# Mutating a helical minibinder against a viral PD(D/E)XK endonuclease domain

The starting design is a 65-residue minibinder that lays two helices against a largely helical surface. Its target is a PD(D/E)XK endonuclease domain-containing protein from unclassified bacterial viruses, possibly represented here by a single domain. All structures and outcomes below are computed predictions, not experimental measurements.

Target sequence: MATQQHYAGAAAEAYVAMQMLLNGYDVFTPMMTQSSADMIVLRDGKALKVQVKKLTDIKVGDLMYQQVRIQGRTNNTGWCREYSDDAFDYLAITNLKDVWMIPWRKVWCLKSLTIGGSGRRRGWDVDEYKLAKLQ

Starting binder sequence: MKKTKEEIKDALRQLRIYYENMLRRWLRRELKRMKSPKDKEEARKAVKDRIEIIRKLNEEQIKKV

Here is the predicted structure of the unmutated complex.
């Protein structure tokens, strides 16, 4: 039984690391795979803990949007989340073209995050979180 | 950050090698655990596909530098 988390997200992690380097960050990856964060990035003396997730394309009829699962859900026992609101500084989401750096505290309680789409299926406006805009 | 273009390209190359090696190490461990030839082949293909994606993306980023 393969552990999907170790390799399934590797391209997204690599891409985010590439984009962080191109945006002037030093990138540090954990030696141990047990770390909750995928990487630590450093610029101007400030270190940020980053978790990476890859967006999945969703098509419903003619509508196209992108979605990422964030974490857990409430269940009958009351358990709802794998990570606390301070586990990371940012969630980096990517479709292997763009990277958005979303403050973890804004999304840590969500089951999923959607971008794109229209009407009832319109997702979040994430333009302000584009990596190039990160201060 | 006072990295030269060549230093950035070198960092990108090192990053690609790091992720490829991570995937290969993971594959070696998983292949020892797996019993089904079908599962082994699926794991090999999954890792090969990710390495190719990483390599292609990395080449594209290096060209932009």

At one end of the interface, binder L23, W26, A46 and R50 surround target Y7. In the middle, binder Y19 and I54 cover an alanine-rich patch around target A14, while binder Y18 hydrogen-bonds to target T29. At the other end, binder L12 and L15 meet target M18, and binder K3 forms a salt bridge with target D26.

Each design is built from the incumbent, the best design so far, and its mutations are kept only if it ranks higher.

## Design 1: L15I and Q61S

With L15I and Q61S on the binder, predicted affinity increases relative to the starting design. On helix 1, I15 keeps target A17, M18 and L21 but leaves A14. On helix 2, S61 still touches target M18, giving up L22 and the hydrogen bond to Q19. Binder K3 and I8 gain contact with target L21, while binder L57 loses M18. A closer fit around L21 may outweigh the losses. Both mutations enter the new incumbent.

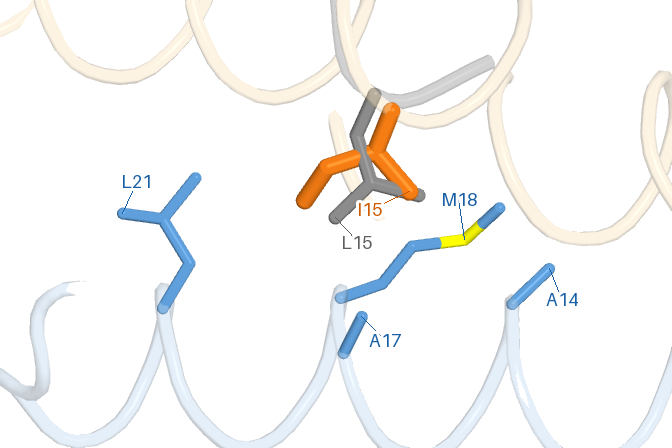
L15I beside target A14, A17, M18 and L21, with the old side chain gray, the new one orange and target residues blue. Throughout, dashed lines are the polar contacts of just the one model drawn; a bond that most other predictions lack is treated as absent in the text.

## Design 2: Y19L and N58D

Y19L and N58D leave the binder's predicted hold far looser than the incumbent's. Binder Y19 had rested against target E13 and A14, and N58 against M18; the variant cannot be placed reliably. Losing the aromatic ring or putting a charge beside methionine could each be costly.

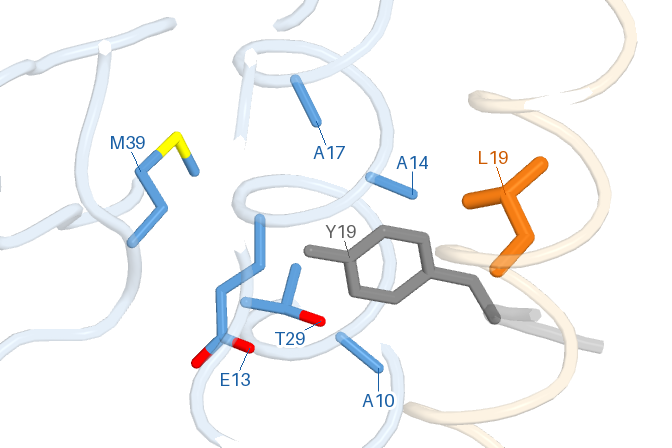
Y19L with target A10, E13, A14, A17, T29 and M39.

## Design 3: L12M and E30P

Once L12M and E30P are made, the modelled interaction is undermined. Binder M12 keeps target M18 and L21 and adds L22, while position 30 goes from grazing target T3 to grazing Y7. Other contacts appear, but binder K3 and I8 lose target L21. Proline may disturb helix 1, or methionine may alter its seating.

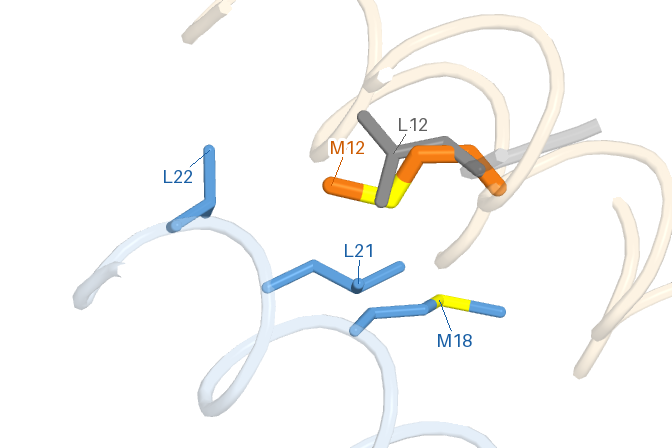
L12M beside target M18, L21 and L22.

## Design 4: L12F and W26A

With L12F and W26A, predicted affinity falls far below the incumbent's. Binder F12 adds target L22 to leucine's contacts, but K3 and I8 again part from target L21. Where binder W26 lay against target T3 and Y7, alanine only brushes Y7. Either added bulk at 12 or lost surface at 26 could contribute.

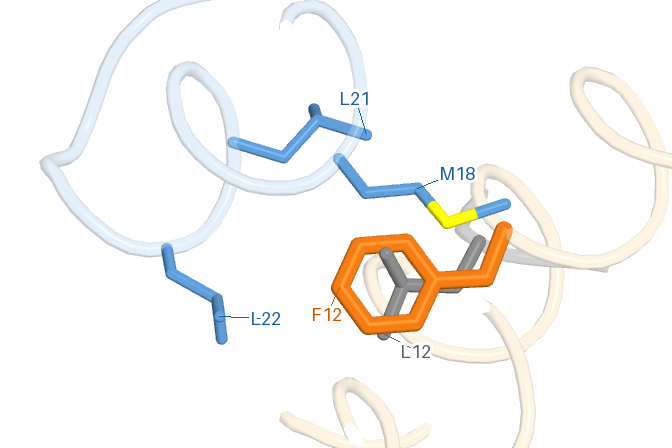
L12F beside target M18, L21 and L22.

## Design 5: W26A and R50K

W26A and R50K leave the predicted hold about as it was, and the incumbent stays. The tryptophan's packing against target T3 and Y7 largely disappears, but binder K50 keeps arginine's contact with Y7, and binder V47 joins it. W26 thus appears dispensable here, which points to L12F in design 4, unless R50K compensates.

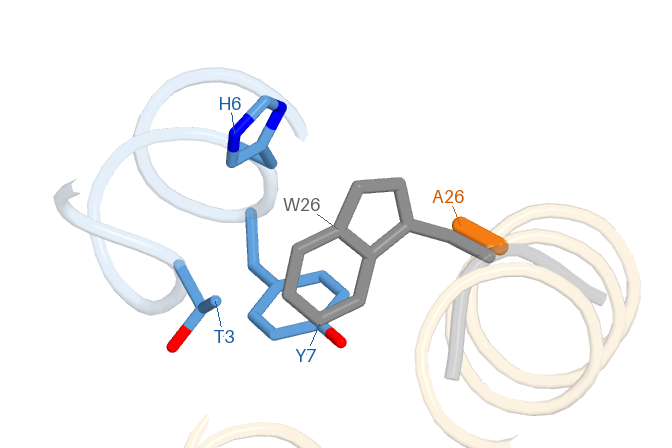
W26A beside target T3, H6 and Y7.

## Design 6: Y18V and R50K

Once Y18V and R50K are made, the predicted interaction weakens. Binder V18 scarcely reaches target T29, the loop residue that tyrosine covered. Binder K50 touches target A8 as well as Y7, while K3 and I8 lose target L21. Since R50K was tolerated in design 5, the shorter side chain at 18 is the likelier cause.

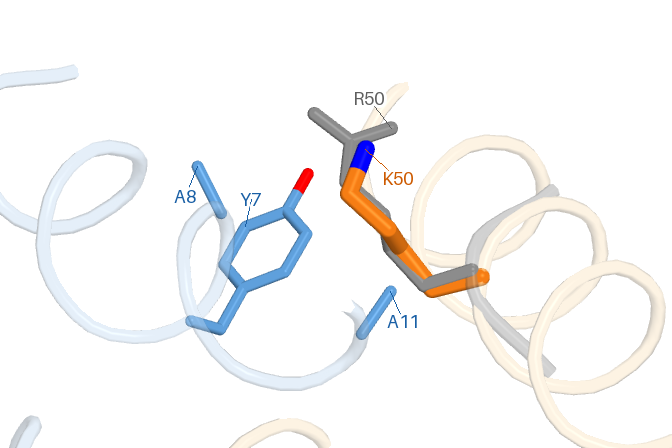
R50K beside target Y7, A8 and A11.

## Design 7: L12V and L57Q

With L12V and L57Q, computed affinity drops sharply relative to the incumbent. Binder V12 keeps target L21 but loses M18, and Q57 keeps target Y15 while exchanging L96 for M18. Binder K3 and I8 also lose L21. Shortening one leucine and making another polar plausibly erodes hydrophobic packing, despite contacts gained mid-interface.

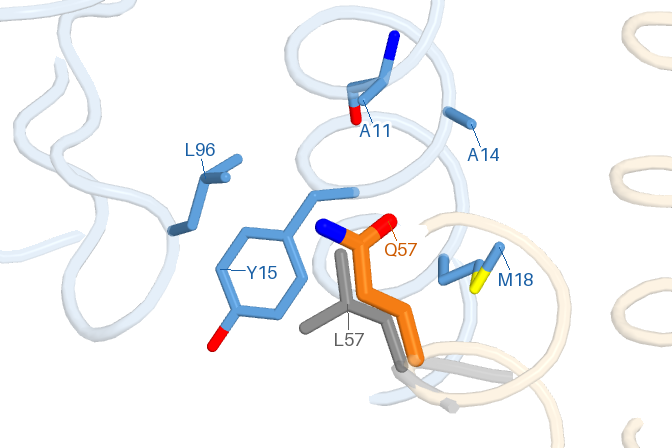
L57Q with target A11, A14, Y15, M18 and L96.

## Design 8: A11I and S61Y

A11I and S61Y leave the modelled hold much looser. In the incumbent, binder A11 sits against target L21 and S61 against target M18. Enlarging both may crowd the interface, but the variant has no dependable placement to confirm this.

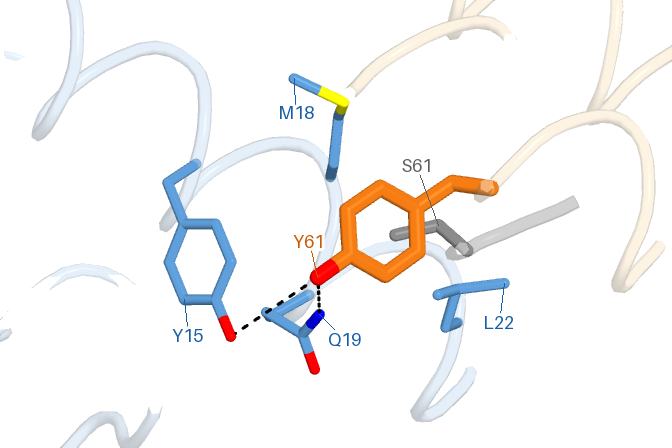
S61Y with target Y15, M18, Q19 and L22.

## Design 9: L12F and I54Y

Once L12F and I54Y are made, the predicted interaction is severely undermined. Binder L12 had contacted target M18 and L21, and I54 target A11 and A14; the new contacts are uncertain. Tyrosine may be too large where the helices approach over alanines, although L12F is already suspect.

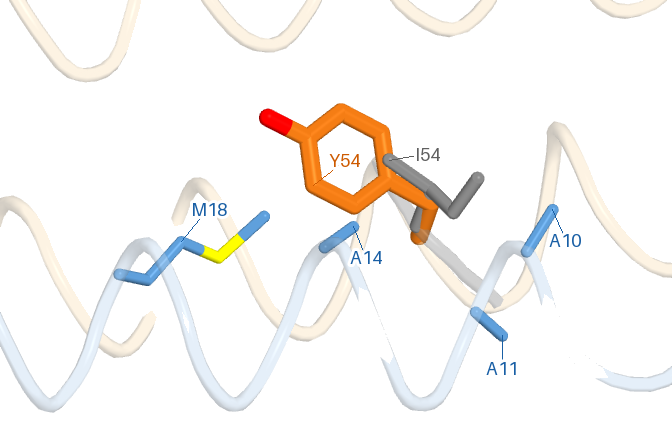
I54Y, overlaid on the incumbent's pose, with target A10, A11, A14 and M18.

## Design 10: A11W and Y19R

With A11W and Y19R on the binder, expected affinity decreases greatly. No reliable arrangement emerges to replace the contacts of binder A11 with target L21 and Y19 with target E13 and A14. Tryptophan may overfill alanine's space, and arginine, though opposite in charge to E13, may suit the neighboring nonpolar patch poorly.

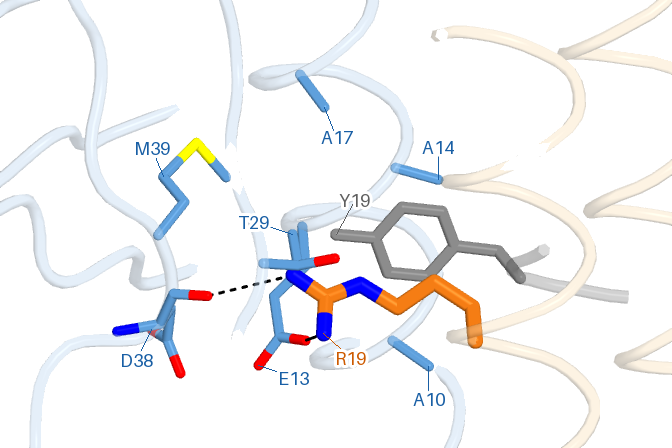
Y19R with target A10, E13, A14, A17, T29, D38 and M39.

## Design 11: K3L and Y19R

K3L and Y19R leave the predicted hold far looser than the incumbent's. Leucine cannot reproduce the salt bridge from binder K3 to target D26, and arginine again replaces the ring over target E13 and A14. The binder's position is unresolved, and the two effects cannot be separated.

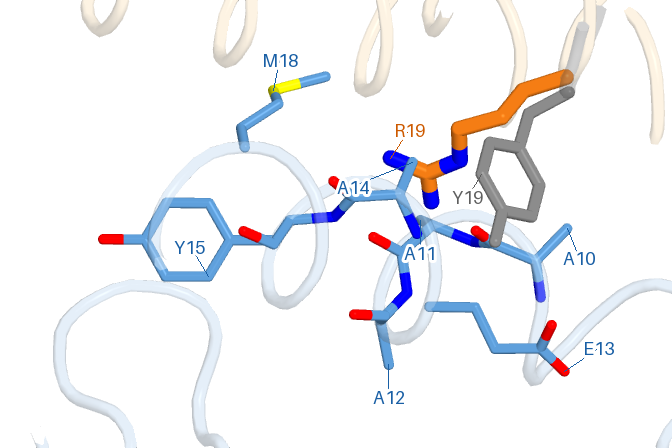
Y19R, overlaid on the incumbent's pose, with target residues including A10, E13, A14 and M18.

## Design 12: K3A and I53L

Once K3A and I53L are made, the computed interaction is greatly weakened. Binder K3 had touched target L21 and paired with D26, whereas I53 only skimmed target A11 and L96. The lost charge seems more consequential than the conservative change at 53, though no trustworthy pose supports that inference.

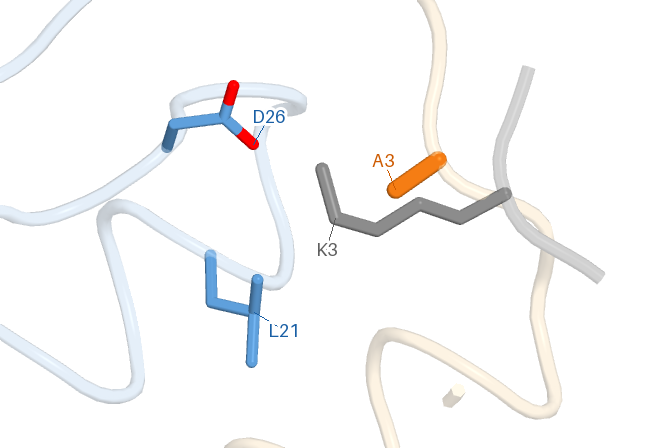
K3A, overlaid on the incumbent's pose, with target L21 and D26.

## Design 13: I8V and Y19F

With I8V and Y19F, predicted affinity decreases relative to the incumbent. Binder F19 preserves the contacts with target E13 and A14, and L57 regains target M18. However, the shorter V8 hardly reaches target L21, which binder K3 also loses. Thinner packing around L21 is a plausible cause.

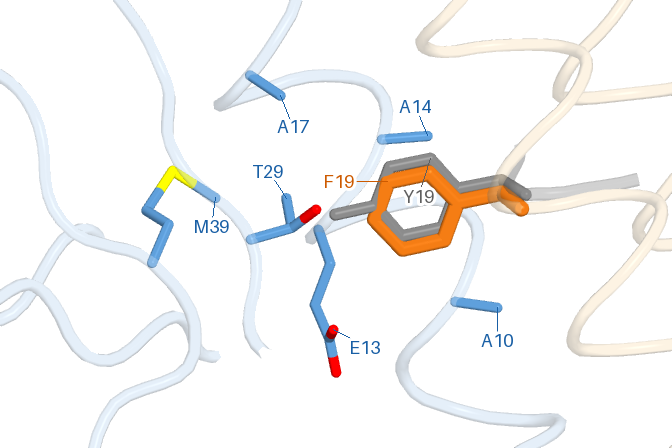
Y19F with target A10, E13, A14, A17, T29 and M39.

## Design 14: L57K and N58Q

L57K and N58Q leave the expected hold much looser. Binder L57 had lain against target Y15 and L96, and N58 against target M18; the variant's docking is uncertain. As with L57Q, a polar group may be unwelcome on this hydrophobic surface, but neither substitution is tested alone.

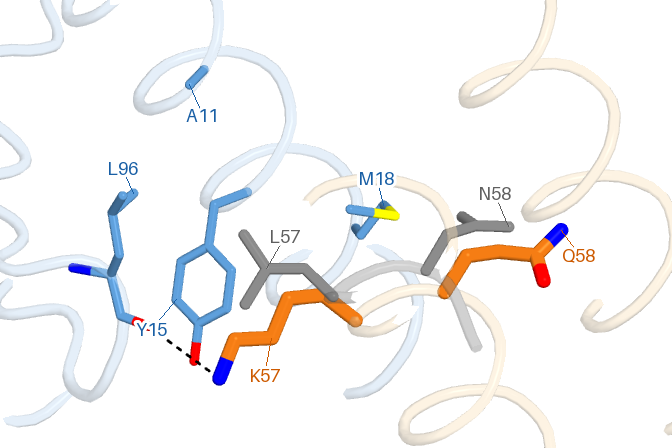
L57K and N58Q with target A11, Y15, M18 and L96.

## Design 15: R16A and R50I

Once R16A and R50I are made, the predicted interaction is strengthened. Binder R16 had no lasting target contact, and A16 only grazes target M18. Binder I50 keeps target Y7 and adds Q4 and A8, while binder E30 now rests against Y7 and hydrogen-bonds to target H6 and Y7. A compact hydrophobic residue at 50 may let this end seat more closely, though removing the charge at 16 could also help. Both mutations pass into the new incumbent.

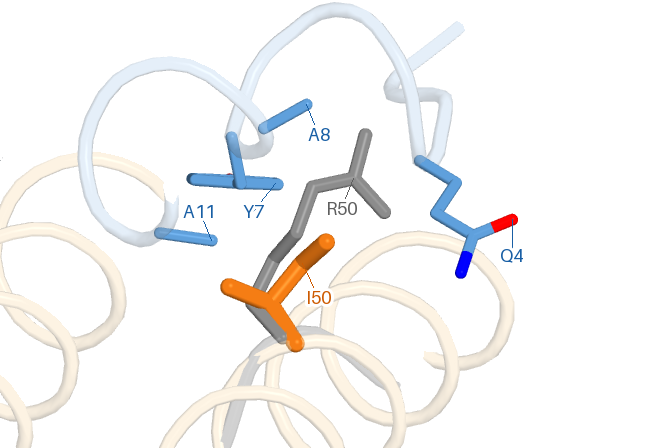
R50I beside target Q4, Y7, A8 and A11.

## Design 16: Y18F and E30Q

With Y18F and E30Q, modelled affinity falls far below that of the new incumbent. Binder F18 still covers target T29 but lacks the hydroxyl to hydrogen-bond with it. Binder Q30 disengages from target H6 and Y7; I8 also loses target L21, and I50 loses target Q4. The lost hydrogen bonds probably matter, though each mutation's share is unknown.

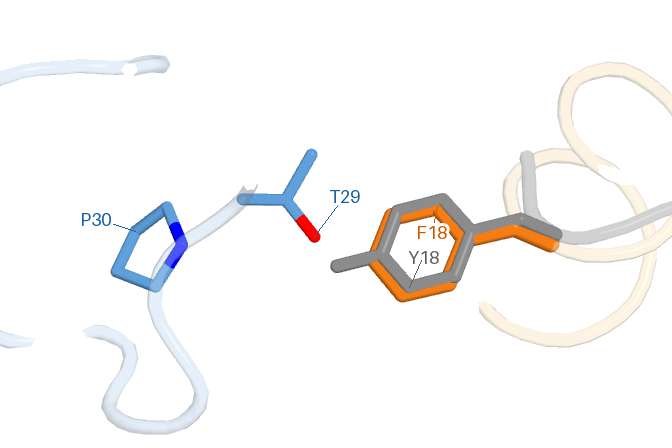
Y18F beside target T29 and P30.

## Design 17: A16S and Y19F

A16S and Y19F leave the predicted hold essentially unchanged, and neither is kept. Binder S16 gives up a marginal contact with target M18, while F19 covers target E13 and A14 as tyrosine did. The hydroxyl at 19 appears unnecessary, further implicating I8V in design 13.

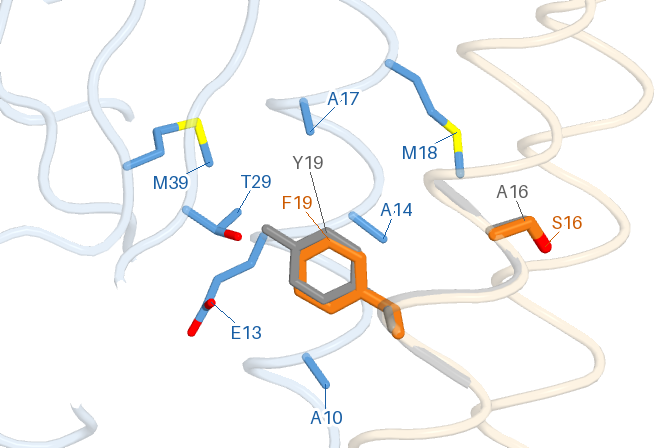
Y19F and A16S with target residues including E13, A14, A17 and M18.

## Design 18: I53K and K64M

Once I53K and K64M are made, the modelled interaction is undermined. Binder K53 meets target L96, which isoleucine only skimmed, and M64 retains lysine's contact with target L22. Binder W26 gains target T3, but M22 loses target A10, and E30 loses its hydrogen bonds to target H6 and Y7. The local contacts do not explain the decline, though these distant losses might.

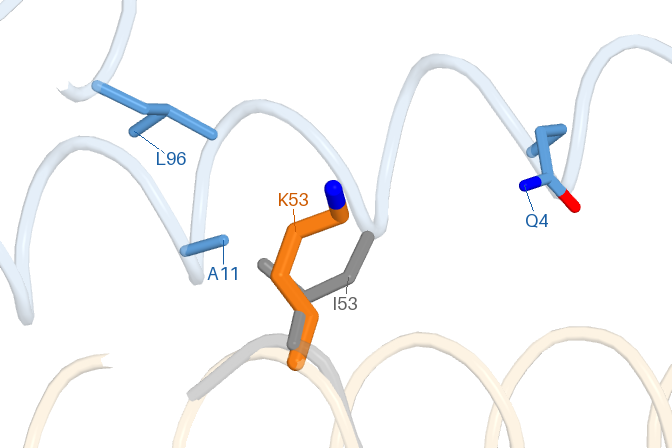
I53K beside target Q4, A11 and L96.

## The final design and what the target favors

Design 15 is the overall best, carrying L15I, R16A, R50I and Q61S. It is predicted to bind far better than the starting design, with a confidently modelled interface.

Final binder sequence: MKKTKEEIKDALRQIAIYYENMLRRWLRRELKRMKSPKDKEEARKAVKDIIEIIRKLNEESIKKV

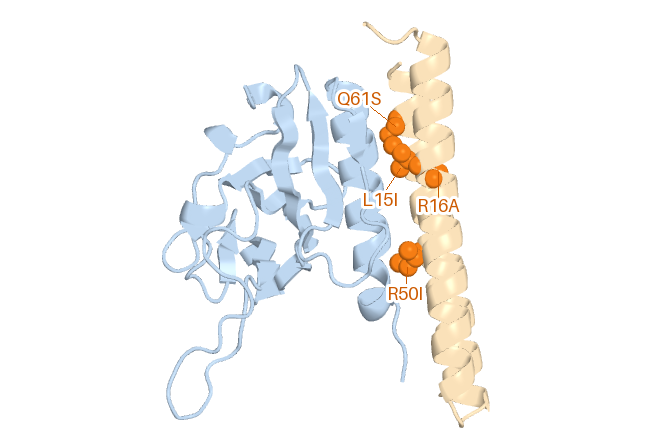
The final complex, with the target pale blue, the binder pale orange and side chains that differ from the start as orange spheres.

Because the mutations come in pairs, preferences at single positions are inferences. The predictions favor closely fitted aliphatic packing: binder I8, L12 and I15 around target M18 and L21, I54 over the target's alanines, L57 against target Y15 and L96, and I50 beside target Y7. They also favor small residues at binder positions 11 and 61 and an aromatic ring at 19, either tyrosine or phenylalanine. Binder W26 appears replaceable.

Around this core, the predictions favor specific polar anchors: binder K3 to target D26, Y18 to target T29, and E30 to target H6 and Y7. They disfavor designs that remove these anchors, shorten binder I8, replace L12, add bulk at 11, 54 or 61, lose the ring at 19, or put a polar side chain at 57.